Client: The target is L-2-amino-thiazoline-4-carboxylic acid hydrolase from Arcanobacterium. Its sequence: MINNAHEAYKNLLDKAEDIGYRSPMSNNLYMVLAFFSFHVGNKDLIQHDEMKKIIDEFYDNKLIRRYLGLMNLNKPGVFKVFERGIHKRAAWIEKRRDVYPKNWDFDFSTQHVDGLYYRFTICPIAKLFQENYFAGYTPLFCAMDYKNFALMRENLHRDHIIAKGHGECDFWIVPDSITDPK

The starting 63-residue minibinder: MKELIKEFLKEFKKEYKKLDDPTDEKIKKLVTDLAFKFAEKIKNPVNALIFAYIVQKIVKKLL

This is the structural model for those sequences.
Amino acid sequence: MINNAHEAYKNLLDKAEDIGYRSPMSNNLYMVLAFFSFHVGNKDLIQHDEMKKIIDEFYDNKLIRRYLGLMNLNKPGVFKVFERGIHKRAAWIEKRRDVYPKNWDFDFSTQHVDGLYYRFTICPIAKLFQENYFAGYTPLFCAMDYKNFALMRENLHRDHIIAKGHGECDFWIVPDSITDPK
Amino acid sequence: MKELIKEFLKEFKKEYKKLDDPTDEKIKKLVTDLAFKFAEKIKNPVNALIFAYIVQKIVKKLL
């Protein structure tokens, strides 16, 4: 199982866009490839339902829940640091757009006054999956975002995902302590 | 799991110092090969993915 996933991961990595190993979002890509490599390397054993179960069990793990839970974004100071971190990621990516043209492209334009909003029109995960006939699996990995933010005490609001043909993925991330976000 | 992470980091630091010009490609290959070498000792897929998640987080801090 693991040996087959290793070979599949190397093949997936070769097909994926180079976004730079030092990219602040490289772990977002590489972890999706690691998860999906278990399906590609073990197609008879690990299909869509089994992959969903693996993802659910990962986020149910006590170490993962504890680690993500250290980031309490309901605290305004912590949320402000998180926001600055997201803008720093965007800056790193845009400074290197000519080298890594297919990295995520943050657009922070919004009318929202609460929380943090951004959208992407380029997603290297969605691109990889679309180009290699894996599109049926992309929503599973998009759904991981809800689990991540919930553990950090955030409500993720999303109207669009590239995986469903909407042309963008949007993220409105609001501390779950805010009851009527605008 | 802690023991495997410590052994991974020890070997990563050793192999990283041997890189003549640590380009992103060389680092990516090193991390990939080492992570799976250690993950082969982990039979459960979920635990292997937890291991990969943790070591990627730590490696990114070291770079």

Where does it sit?

Consultant: Its second and third helices lie across several target helices and a loop, a surface mixing hydrophobic and polar residues. All structures and binding changes here are computed, not measured.

Client: Does the D33E, V46T mutant lose affinity?

Consultant: Binder Asp33 grazes target His6, and Val46 rests on target Ile54, Glu57 and Phe58. No, it gains predicted affinity and becomes the parent, the design that further mutations build on. Glu33 hydrogen-bonds to target His6, and Thr46 to target Glu57. Either bond may help.

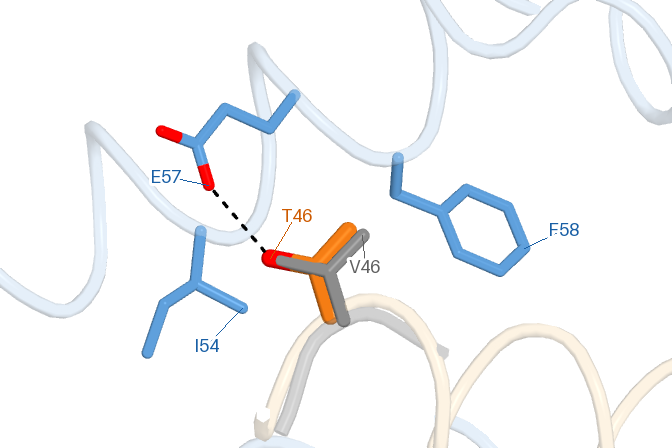
V46T beside target Ile54, Glu57 and Phe58, with the old side chain gray, the new orange and the target blue. These views use one predicted model apiece and draw its polar contacts as dashes; the text follows the consensus of the predictions, so the two can differ.

Client: After I27V and L49I, is binding more or less avid?

Consultant: Binder Ile27 touches target Tyr21; Leu49 nestles against target Ala34, Phe35 and Phe38. Less avid, by prediction, so the parent stays. Val27 keeps its contact, while Ile49 trades target Ala34 for Phe58. Branching nearer the backbone may suit this patch poorly.

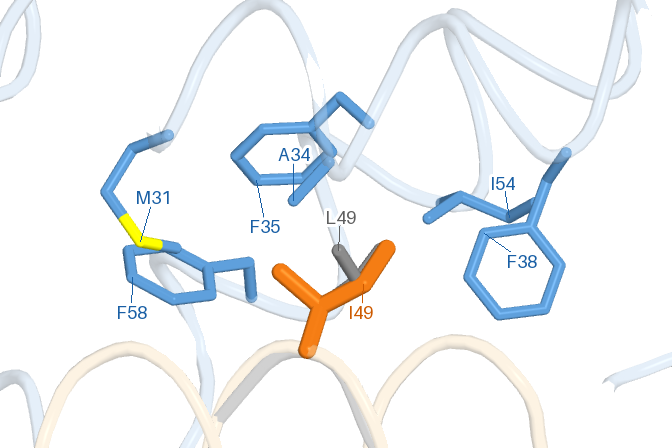
L49I among target Ala34, Phe35, Phe38 and Phe58.

Client: With E33H, P45I and L49I, does the binder attach better?

Consultant: Binder Glu33 bonds to target His6, Pro45 meets target Met1 and Phe38, and Leu49 occupies its hydrophobic patch. No, it is predicted to attach less well. Ile45 adds target Ile54, but His33 loses the bond and Ile49 again gives up target Ala34, losses that probably outweigh the gain.

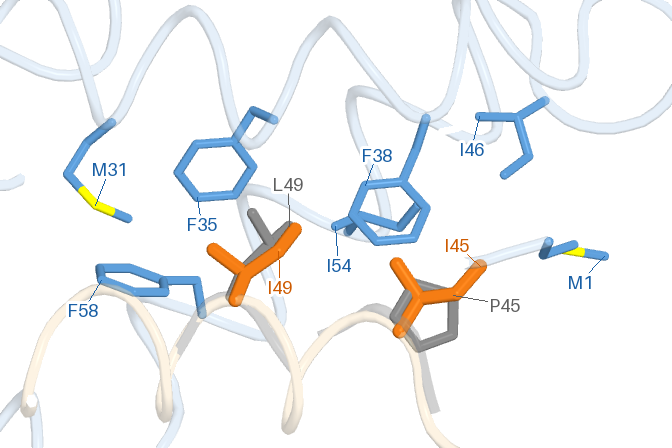
L49I and P45I near target Met1, Phe35, Phe38 and Ile54.

Client: Do E40Q, P45L and T46N impair binding?

Consultant: Binder Glu40 skims target Ile2 and Asn3, Pro45 touches target Met1 and Phe38, and Thr46 bonds to target Glu57. No, modelled binding is about the same, and the parent stays. Gln40 bonds to target Asn3, Leu45 swaps target Met1 for Ile54, and Asn46 touches target Glu57 without bonding. These shifts may cancel.

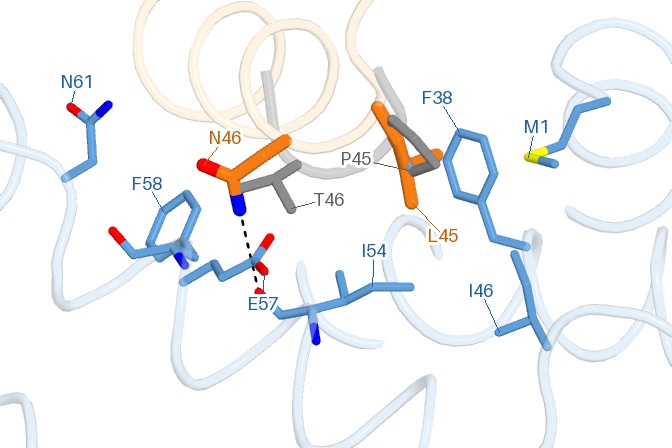
T46N and P45L near target Phe38, Ile54 and Glu57.

Client: What's the verdict on I50W with Y53I?

Consultant: Binder Ile50 contacts target Phe58, Asn61 and Ile64; Tyr53 spans target Met31, Phe58, Ile64 and Tyr67. Unfavourable, with far weaker predicted binding. Trp50 loses target Asn61, and Ile53 gains target Phe35 but loses Ile64 and Tyr67. Moving the bulk along the helix probably spoils the fit.

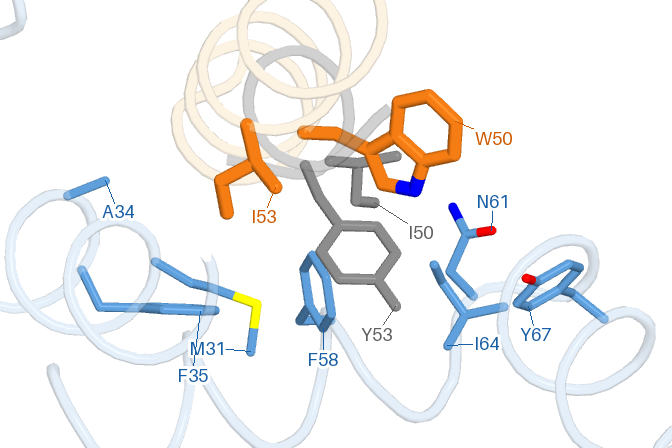
Y53I and I50W among target Met31, Phe58, Ile64 and Tyr67.

Client: Would K28V, A48M and L49A mature affinity?

Consultant: Binder Lys28 lies along target Leu13, Tyr21 and Tyr30, Ala48 brushes target Ile2 and Phe38, and Leu49 meets target Ala34, Phe35 and Phe38. No, computed affinity erodes sharply. Met48 reaches target Phe38, but Val28 loses target Tyr30, and Ala49 loses target Ala34 and Phe38. The shortened side chains likely leave gaps.

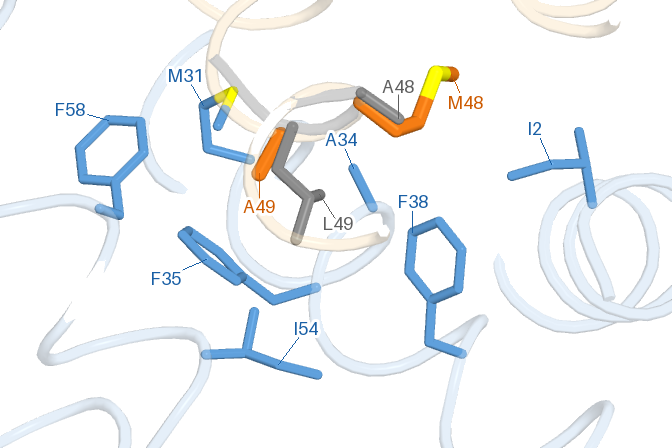
L49A and A48M near target Ala34, Phe35 and Phe38.

Client: Does the D24Q, F36Y, L63Y mutant lose affinity?

Consultant: Binder Asp24 forms a salt bridge with target Arg22 and bonds to the backbone of target Tyr21. Phe36 covers target Ala5, His6 and Tyr9, and Leu63 touches target Tyr21. Yes, much predicted affinity is lost. Gln24 merely touches target Arg22, Tyr36 loses target Ala5, and Tyr63 has no stable partner. The missing charge pair is one plausible cause.

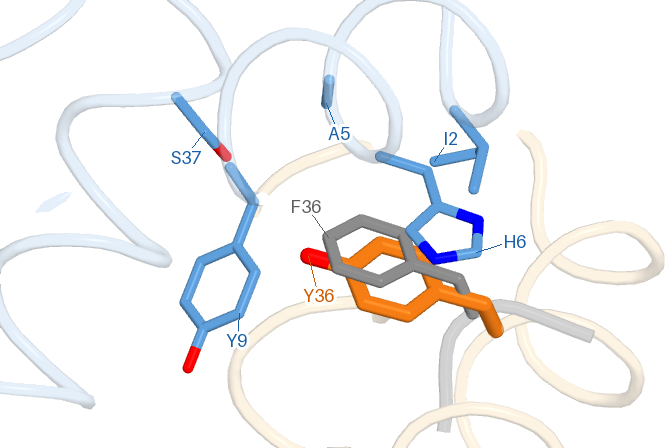
F36Y beside target Ala5, His6 and Tyr9.

Client: After Y53Q and K60E, is binding more or less avid?

Consultant: Binder Tyr53 covers its hydrophobic patch, while Lys60 bonds to target Ser26 and the backbone of Tyr21 and Ser23. Far less avid, the model suggests. Gln53 bonds to target Asn27 but loses Ile64 and Tyr67; Glu60 keeps only target Ser26. Lost packing may contribute, as may glutamate's inability to donate hydrogen bonds to backbone carbonyls.

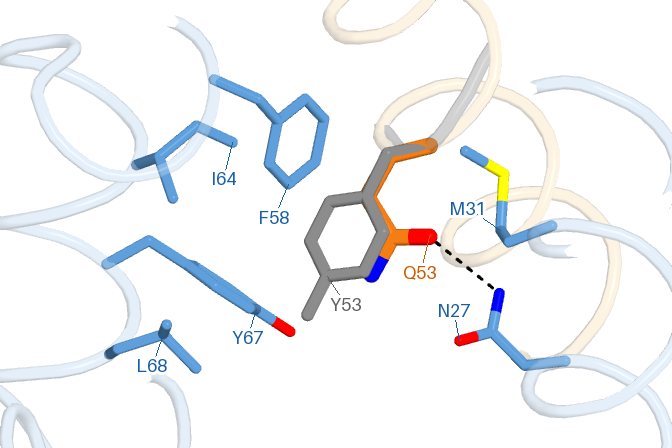
Y53Q among target Asn27, Met31, Phe58 and Tyr67.

Client: With T46M and A52M, does it attach better?

Consultant: Binder Thr46 bonds to target Glu57, and Ala52 touches target Met31. No, it is expected to attach less well. Met46 keeps the packing without the bond, Met52 shifts to target Ala34, and binder Glu33 loses its bond too. The added bulk may nudge the binder out of place.

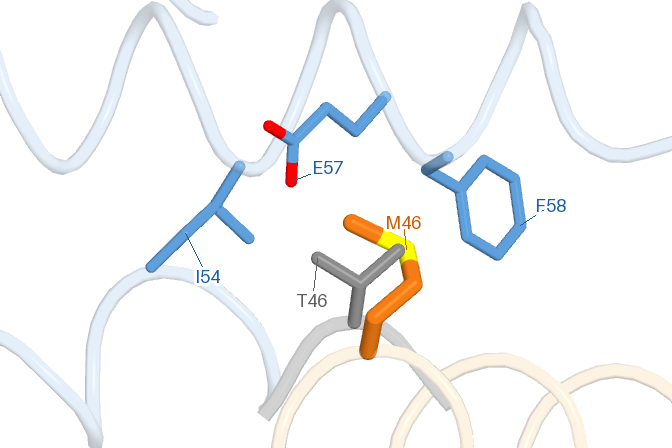
T46M beside target Ile54, Glu57 and Phe58.

Client: Do A39L and L49K impair binding?

Consultant: Binder Ala39 grazes target Ile2; Leu49 sits against target Ala34, Phe35 and Phe38. Yes, predicted binding is severely impaired. The mutant cannot be placed reliably, so its contacts are unknown. Burying a charge among phenylalanines would likely be costly.

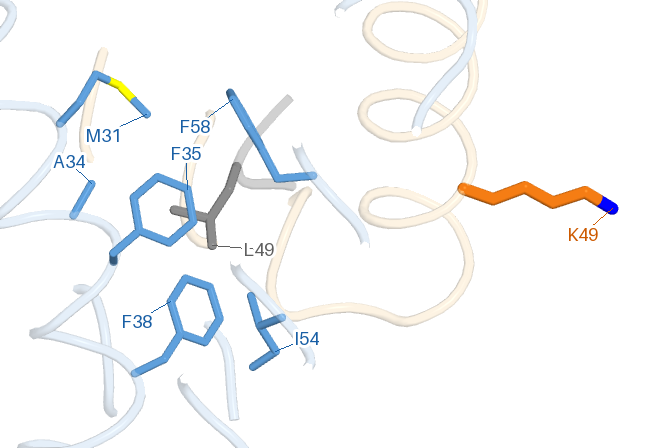
L49K overlaid on the parent's pose, near target Ala34, Phe35 and Phe38.

Client: What's the verdict on L4I, A35M and K57N?

Consultant: Binder Leu4 and Ala35 have no lasting target contact, and Lys57 skims target Asn27 and Tyr67. Favourable: predicted binding improves, and this becomes the parent. Met35 now leans on target Tyr9, while Ile4 and Asn57 add no contacts. The backbones of binder Pro22 and Gln56 gain bonds to target Arg22 and Asn27, respectively. Methionine against an aromatic ring may help, though no mutant isolates it.

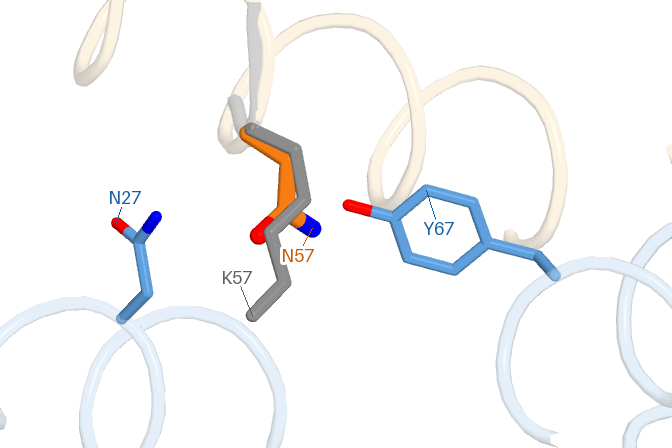
K57N beside target Asn27 and Tyr67.

Client: Would V31M and V59Y count as affinity-maturing?

Consultant: Binder Val31 brushes target Tyr21, and Val59 rests on it. No, computed affinity stays roughly flat, so neither is kept. Both new side chains contact that tyrosine, but binder Lys60 loses its hold there, perhaps offsetting any gain.

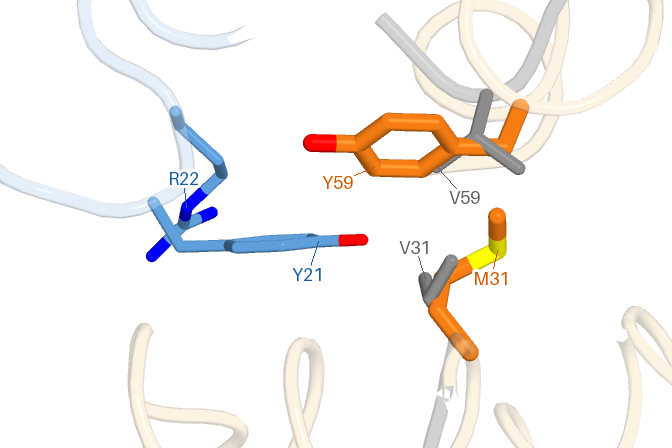
V59Y and V31M beside target Tyr21 and Arg22.

Client: Does the P45V, I50V mutant lose affinity?

Consultant: Binder Pro45 meets target Met1 and Phe38; Ile50 meets target Phe58, Asn61 and Ile64. No, predicted affinity is about preserved, and the parent stays. Both valines keep those contacts, adding target Ile54 and Leu63, respectively. Bonds lost at target Arg22 may balance the gains.

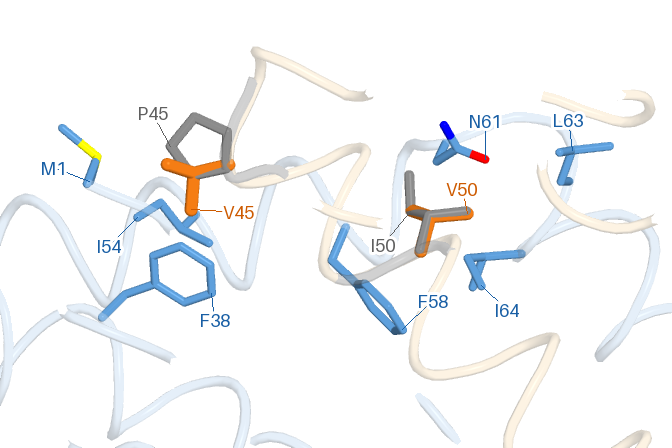
I50V and P45V near target Phe38, Ile54, Phe58 and Leu63.

Client: After T23K, E33I and K60N, is binding more or less avid?

Consultant: Binder Thr23 grazes target Arg22, Glu33 bonds to target His6, and Lys60 bonds to target Tyr21 and Ser26. Less avid, by prediction. Lys23 finds no stable partner, and Ile33 and Asn60 only skim the target. The lost hydrogen bonds are a likely reason.

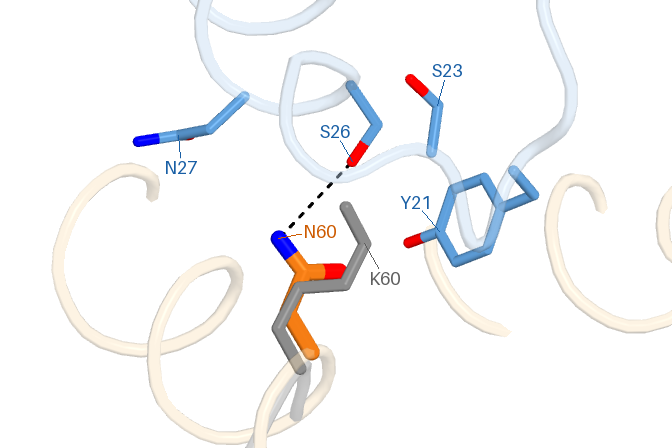
K60N near target Tyr21, Ser26 and Asn27.

Client: With E33P, V59G and K60Q, does it attach better?

Consultant: Binder Glu33 and Lys60 make those same bonds, and Val59 touches target Tyr21. No, it is predicted to attach far less well. Pro33 loses its bond, Gly59 loses contact, and Gln60 keeps only target Ser26. Proline and glycine may also destabilize their helices.

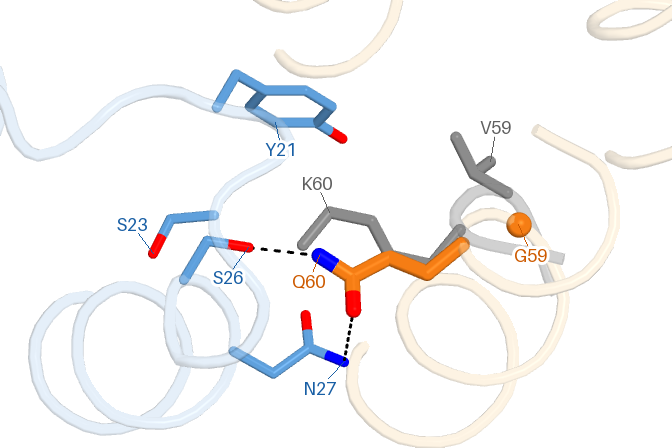
K60Q and V59G near target Tyr21, Ser26 and Asn27.

Client: Which design is best overall?

Consultant: The parent carrying L4I, D33E, A35M, V46T and K57N. It is predicted to bind far better than the start, with a confidently modelled interface: MKEIIKEFLKEFKKEYKKLDDPTDEKIKKLVTELMFKFAEKIKNPTNALIFAYIVQNIVKKLL

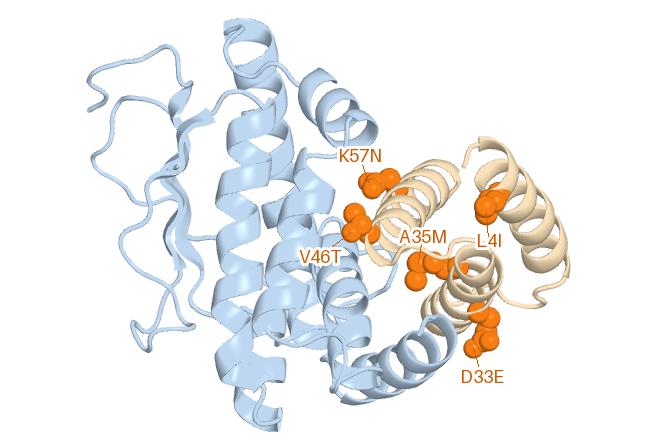
The final complex, with the target pale blue, the binder pale orange and side chains changed from the start as orange spheres.

Client: What does this target want from a binder?

Consultant: The predictions favour a hydrophobic core with polar anchors around it, though grouped mutations leave each position's share uncertain. In the core, binder Leu49 fits target Ala34, Phe35 and Phe38, while aromatic Tyr53, alongside aliphatic Ile50, covers target Phe58 and Ile64. Binder Met35 and Phe36 offer hydrophobic surface to target Tyr9, and the long chain of Lys28 lies against target Leu13, Tyr21 and Tyr30.

The favoured binder anchors are acidic Asp24 for target Arg22, Glu33 for target His6, small, polar Thr46 for target Glu57, and Lys60 as a long hydrogen-bond donor for target Ser26 and the adjoining loop.

Binder position 45 appears to tolerate other aliphatic residues, and added bulk at 31 and 59 brings no predicted gain. The predictions disfavour mutants that shrink, charge or beta-branch position 49, remove the ring at 53, replace Asp24, Glu33 or Lys60, or put proline at 33 and glycine at 59.